A minibinder against an Imm50 family immunity protein

The starting design was a minibinder of 63 residues that sat against two exposed strand edges of its target, an Imm50 family immunity protein from Megamonas. All structures and outcomes here came from computational prediction of the interface, and none was confirmed by experiment.

Target sequence: MWYKFLVGNDKIISFYKKIPELNNISIINIIFENNGTNIYIDFYMPYLPELLLKAPPKEYNSIFVEIRLIGVKKIYMKTKGRFDNVNISIEPVGDNYNLKSKDNLDLDIIARKIRLIDIYTSIRNINNI

Starting design: MALPPIDFTLNQEGVEESPGLPLPEPGRSASFTWRDSPDDDRERSAYIRQDEDGNLEIVMDLE

The two are predicted to dock like this:
Amino acid sequence: MWYKFLVGNDKIISFYKKIPELNNISIINIIFENNGTNIYIDFYMPYLPELLLKAPPKEYNSIFVEIRLIGVKKIYMKTKGRFDNVNISIEPVGDNYNLKSKDNLDLDIIARKIRLIDIYTSIRNINNI
Amino acid sequence: MALPPIDFTLNQEGVEESPGLPLPEPGRSASFTWRDSPDDDRERSAYIRQDEDGNLEIVMDLE
Repeated sequence: MWYKFLVGNDKIISFYKKIPELNNISIINIIFENNGTNIYIDFYMPYLPELLLKAPPKEYNSIFVEIRLIGVKKIYMKTKGRFDNVNISIEPVGDNYNLKSKDNLDLDIIARKIRLIDIYTSIRNINNI
Repeated sequence: MALPPIDFTLNQEGVEESPGLPLPEPGRSASFTWRDSPDDDRERSAYIRQDEDGNLEIVMDLE
């Protein structure tokens, strides 16, 4: 399970009873910082949680996640237009973590640590659907 | 004198900001090597290519 490899993952458990696999997600931002040694990846979860653990704000239609890859050692990325229908996996490799994606965005990133920055309810503007 | 940082944001509409690194023109590529300091024996590298459609290929070795 991808979320178990994230530092500070407690807030994810408060949103989902069964945390989704990261299949068919939309990546919104990929931010290269400090010559790529830190990378932020922001995305929408593939579906809403089935249970409301706390009263949400007024309304929402999506769950937004922000993660940070720290101590990045290797990066491969190849874009193919929009970052929709992306599939992300995270696996340990020695003392590091390997984040991979495929389909509309090819990623292969090795980092020392992956941190959950935040997870929150959001209103996603999907005008073209 | 240090090389400009390779810092930028990619989003659903393309590259948003790259104050230190201009992207190569479509169909072109750029390669860089650097060390984080004169005393660092690790040589780091980046390769960035933009195809004719504006898609990017990025390969970096930061060990």

In the binder's first strand, F8 and L10 made backbone hydrogen bonds with target F32 and I30. On either side, D7 bonded to the backbone of target N34 and N35, and Q12 lay against target R82 and F83. In and just beyond the fourth strand, L56, I58, M60 and L62 paired with target T79, M77, I75 and K73, while D61 and E63 formed salt bridges with target K74. Every swap was made in the binder, and target residues are identified as such.

The first mutant, F8M with Q12F and R44Y, scored far below the starting design. M8 kept its contacts with target F32, though without an aromatic ring. F12 gained a backbone bond to target I28 but gave up the glutamine's bonds to target I27 and F83. Y44 made no steady contact, and E63 lost its salt bridge. The lost polar contacts may have outweighed the gains.

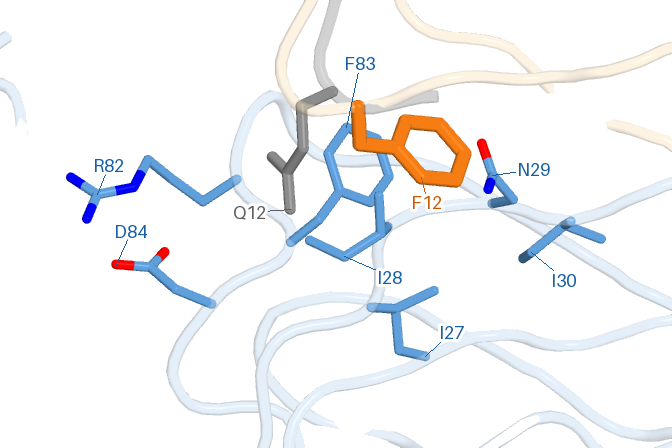
Q12F near target I27, I28, R82 and F83, with the old side chain in gray, the new one in orange and the target's residues in blue. In every panel, a dashed line is a polar contact in that particular model; some don't hold up in repeat predictions, and the text doesn't count them.

With N11F, R44Y and E57I, the binder was predicted to bind far worse. Of the original residues, only E57 had made much contact, against target Y76. The mutant could not be placed reliably, so its contacts offered no explanation.

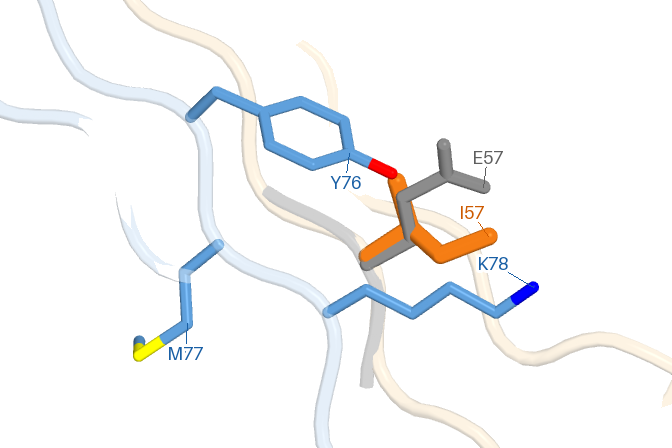
E57I beside target Y76, M77 and K78.

The combination V59T, L62V and E63Q scored about level with the starting design and was not kept. T59 only grazed target Y76, and both salt bridges to target K74 disappeared, but V62 retained most of the leucine's contacts. New hydrogen bonds, from Q63 to target K73 and from E57 to target Y76, may have offset the losses.

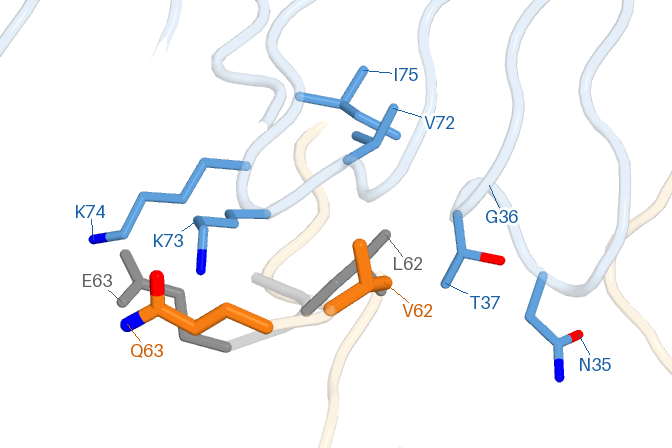
L62V and E63Q with target T37, V72, K73 and K74.

F8H, Q12D and E63I together made binding far less likely, by the model. The binder shifted, H8 and D12 had no steady partners, and I6 and D7 lost contacts around target E33 to N35. I63 made a backbone bond to target K73, so the damage seemed to centre on the first strand, where histidine may have been too polar a neighbour for target F32.

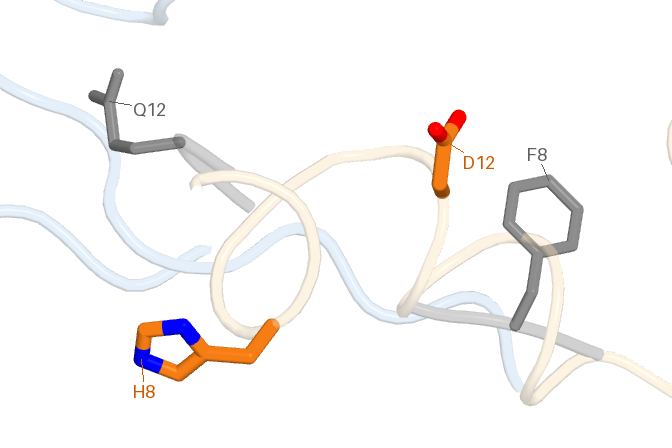
Q12D and F8H, with the old binder laid onto the new pose and no target residue near enough to draw.

The pair L56Q and I58L underperformed badly in silico. Both positions kept their backbone bonds, and L58 touched target F32 as well as M77. However, M60 lost target F32, and Q12 and N55 lost bonds to target F83 and G81. Leucine branches differently from isoleucine and may have displaced its neighbours, although the polar Q56 could also have been responsible.

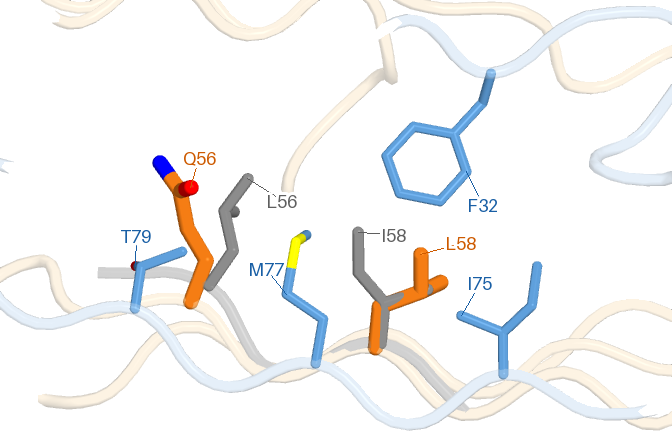
I58L and L56Q among target F32, I75, M77 and T79.

A mutant carrying A2P, P22E and L56F scored above the starting design and became the best design so far, with all three swaps carried forward. Positions 2 and 22 had no steady target contact before or after, and F56 made the same backbone bonds to target T79 as leucine had. L10 and Q12 even lost some contacts, so the interface did not explain the gain. An effect on the binder's own fold was possible.

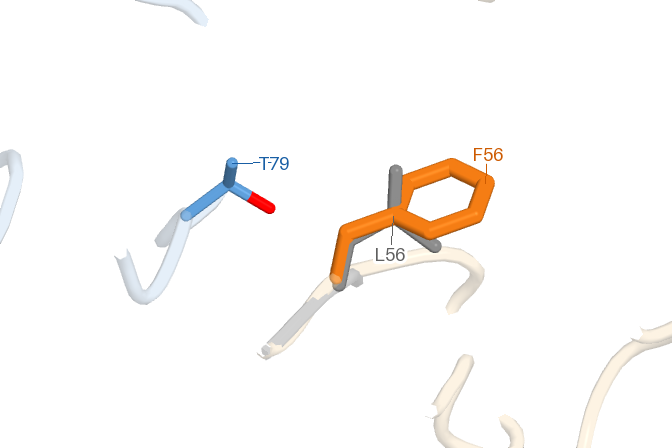
L56F next to target T79.

On this new background, L10S with F56Y was predicted to bind far worse, and no dependable pose emerged. L10 had rested against target F83, a nonpolar contact that a small, polar serine would probably not sustain. The added hydroxyl of Y56 was not tested separately.

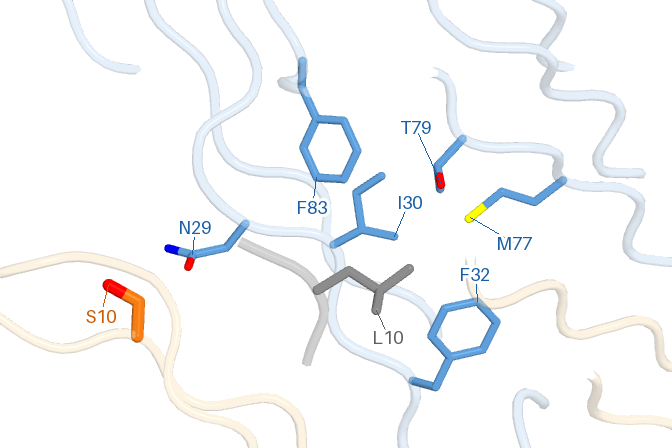
L10S near target I30, F32, M77 and F83, with the mutant laid onto the earlier design's pose.

F56L, E57M and E63Y scored far below the best design so far. M57 only brushed target Y76, where glutamate had lain against the ring, and Y63 lost the backbone bond to target K73. L56 kept its backbone bonds, but restoring leucine may have undone part of the earlier gain.

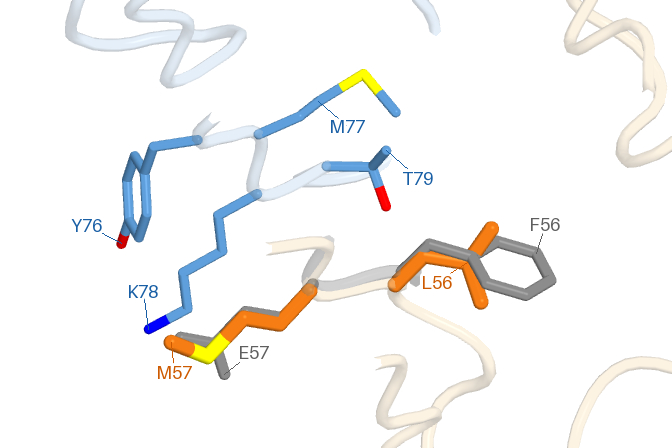
F56L and E57M along target Y76, M77, K78 and T79.

By the model, a mutant with D7F, N55R and E63Q was far less likely to bind. Each swap removed hydrogen bonding to the target backbone: F7 at target N34 and N35, R55 at target G81, and Q63 at target K73. Short polar side chains such as aspartate and asparagine suit the exposed backbone of loops, which the bulkier replacements probably could not satisfy.

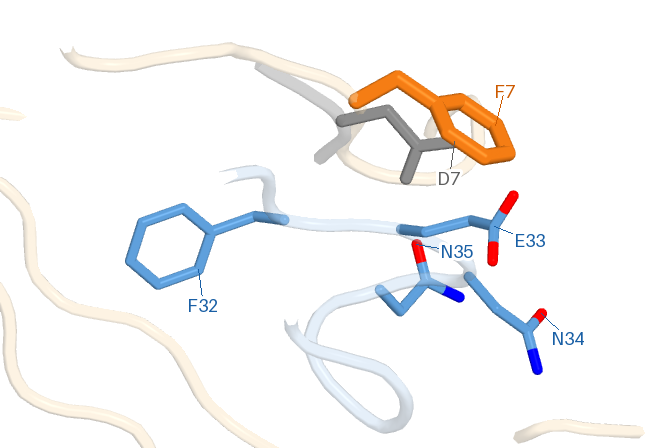
D7F beside target E33, N34 and N35.

Combining Q12D, F56L and V59K gave a mutant that scored below the best design so far. D12 formed a salt bridge with target R82 but lacked the glutamine's contacts with target I27 and I28. K59 still leaned on target Y76, and L56 still paired with target T79. The new charge pair apparently did not make up for the other changes.

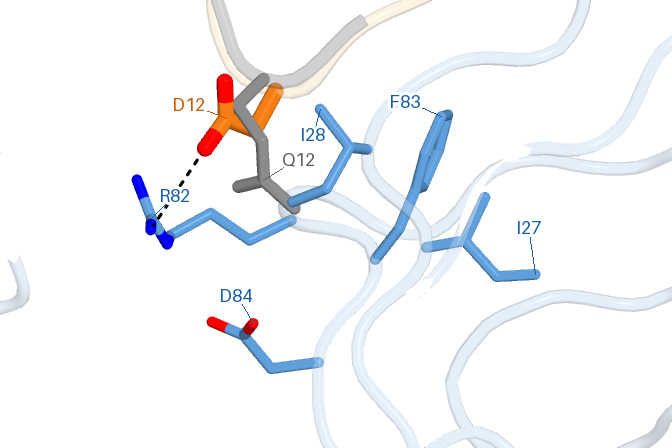
Q12D with target I27, I28, R82, F83 and D84.

Predicted binding was far worse with D7Q, T9I and L10R. The binder moved, leaving Q7 against target I31, I9 scarcely in contact and R10 against target R82. The backbone pairing with target I30 and F32 was gone. A charged arginine facing the nonpolar surface around target F83 was a plausible cause, as was the loss of the aspartate's bonds.

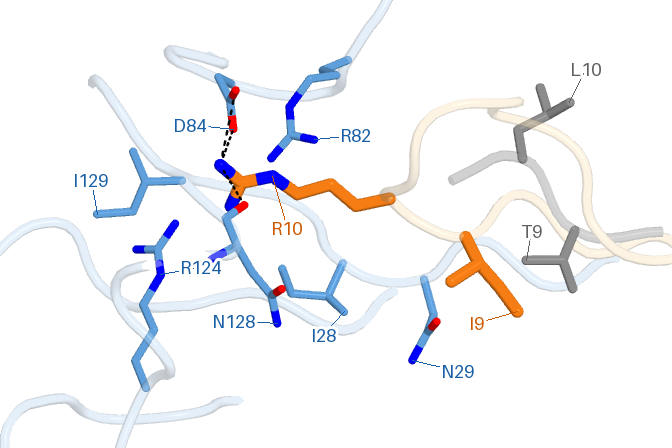
L10R and T9I near target I28, N29, R82 and D84, with the old binder laid onto the new pose.

P5N with Q12E outperformed the best design so far in silico, and both swaps were carried forward. Position 5 had little or no target contact in either form. E12 made a salt bridge with target R82 and lay against target F83, despite the nearby negative charge of target D84. Aspartate had made the same bridge without that aromatic contact, so the extra length of glutamate may have mattered, though a contribution from P5N could not be excluded.

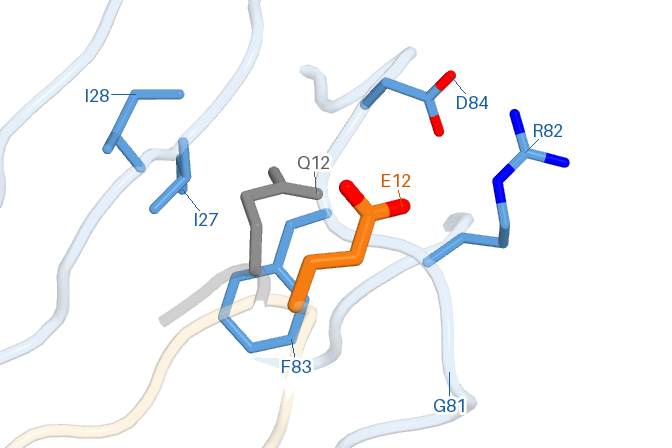
Q12E beside target R82, F83 and D84.

The swaps L3E, N11E and E12K scored far below this new best design. The binder settled differently, with N5 now pairing with target I28 and I30, and E11 close to the like-charged target E33. E3 and K12 had no steady contact. Reversing the charge at position 12 removed the bridge to target R82 and may have encouraged the slip.

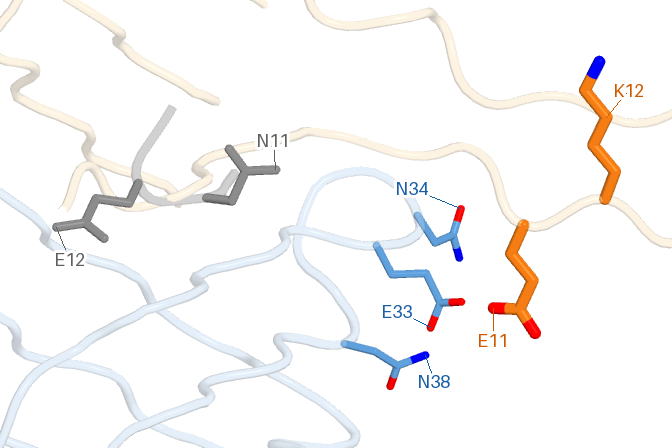
N11E and E12K with target E33, N34 and N38, the old binder laid onto the new pose.

N11G with L62Q was far less likely to bind, by the model, and its position on the target was uncertain. N11 had made only glancing contact, whereas L62 had nestled among target G36, T37, V72 and K73. A polar glutamine may have suited that niche poorly, and glycine may have loosened the binder's loop.

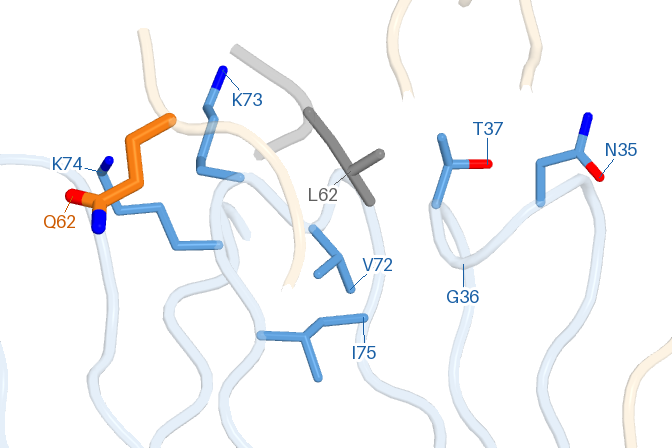
L62Q near target G36, T37, V72 and K73, with the mutant laid onto the earlier design's pose.

N11T and E57L left predicted binding about unchanged and were not adopted. T11 skimmed the target as asparagine had. L57 lost the hydrogen bond to target Y76 but still lay against its ring, suggesting that this bond was dispensable.

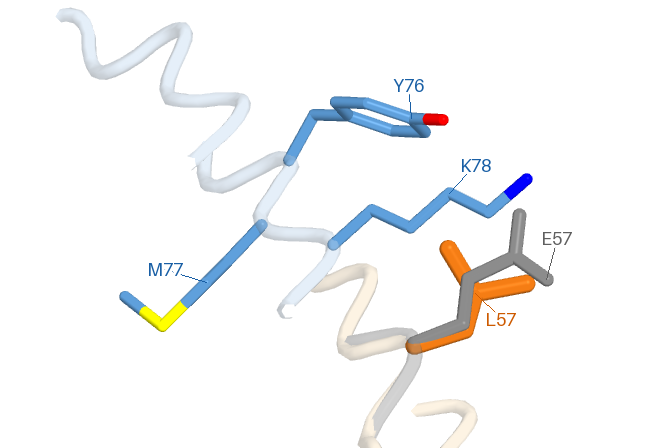
E57L alongside target Y76, M77 and K78.

A mutant with L10I, R44F and L62P underperformed by a wide margin in silico. I10 gained contacts with target F32, M77 and F83, and F44 had no steady partner. P62 lost the leucine's niche and its backbone bond to target K73, and D61 lost its salt bridge. Proline has no backbone amide hydrogen to donate, so it probably frayed this end of the pairing.

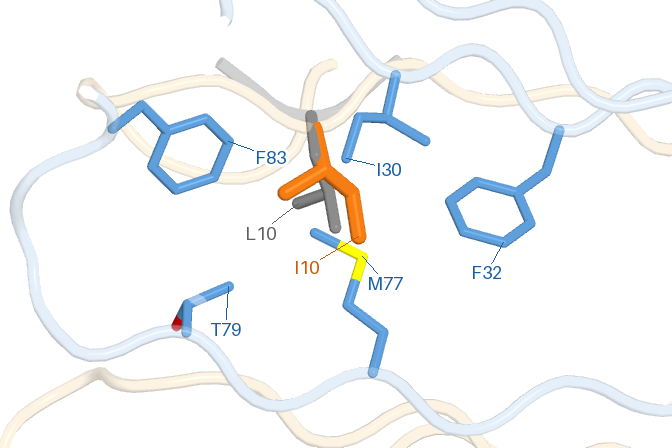
L10I among target I30, F32, M77 and F83.

D7H together with F56M was predicted to bind far worse. H7 lost the aspartate's bonds to target N34 and N35 and only grazed target F32 and E33, while M56 kept the backbone bonds to target T79. The contacts pointed to position 7, although removing F56 may also have carried a cost.

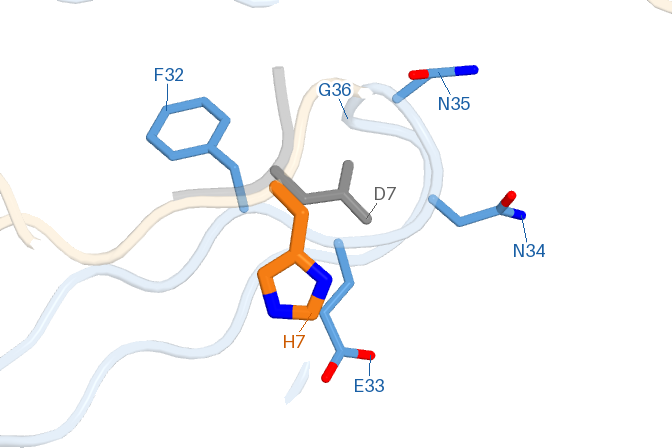
D7H next to target F32, E33, N34 and N35.

With E57V and D61A, the binder scored below the best design so far. V57 touched target K78 instead of target Y76, and A61 could not form the salt bridge with target K74. L62 also lost most of its niche, while R44 gained bonds to target T37 and V72. D61 may therefore have helped to hold the end of the chain in place.

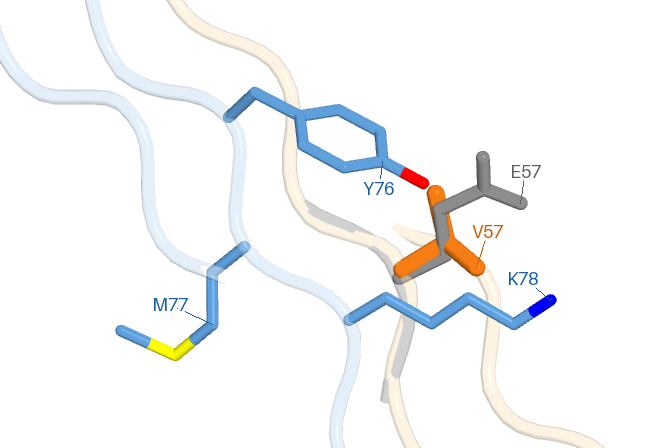
E57V near target Y76, M77 and K78.

The best design overall carried A2P, P5N, Q12E, P22E and L56F. It scored far above the starting design, and its interface was predicted with confidence.

Final design: MPLPNIDFTLNEEGVEESPGLELPEPGRSASFTWRDSPDDDRERSAYIRQDEDGNFEIVMDLE

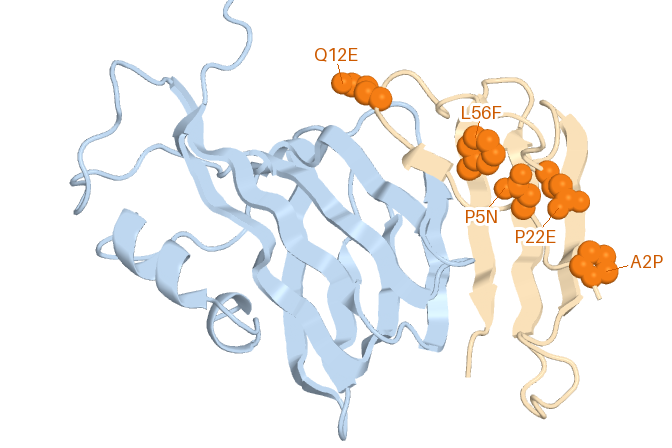
The whole final complex, with the target in pale blue, the binder in pale orange and the side chains that differ from the start as orange spheres.

The predictions favored a binder that paired with both strand edges, at target I30 and F32 and from target K73 to T79, with nonpolar side chains at F8, L10, I58 and M60. Position 62 suited leucine and tolerated valine. Phenylalanine was favored at 56, although its benefit was neither isolated nor explained by contacts. At the loops, the preferred groups were polar: D7 for the backbone of target N34 and N35, N55 for target G81, and E12 for target R82 and F83. Glutamate or leucine at 57 could cover target Y76, and D61 complemented target K74, though that bridge was once lost without a net penalty.

The predictions disfavored mutants with polar or charged residues at 10, replacements for D7 or F8, lysine at 12, or glutamine or proline at 62. Because swaps always came in groups, each of these preferences remained an inference. Extra nonpolar contact did not rescue mutants that gave up hydrogen bonds to the target backbone.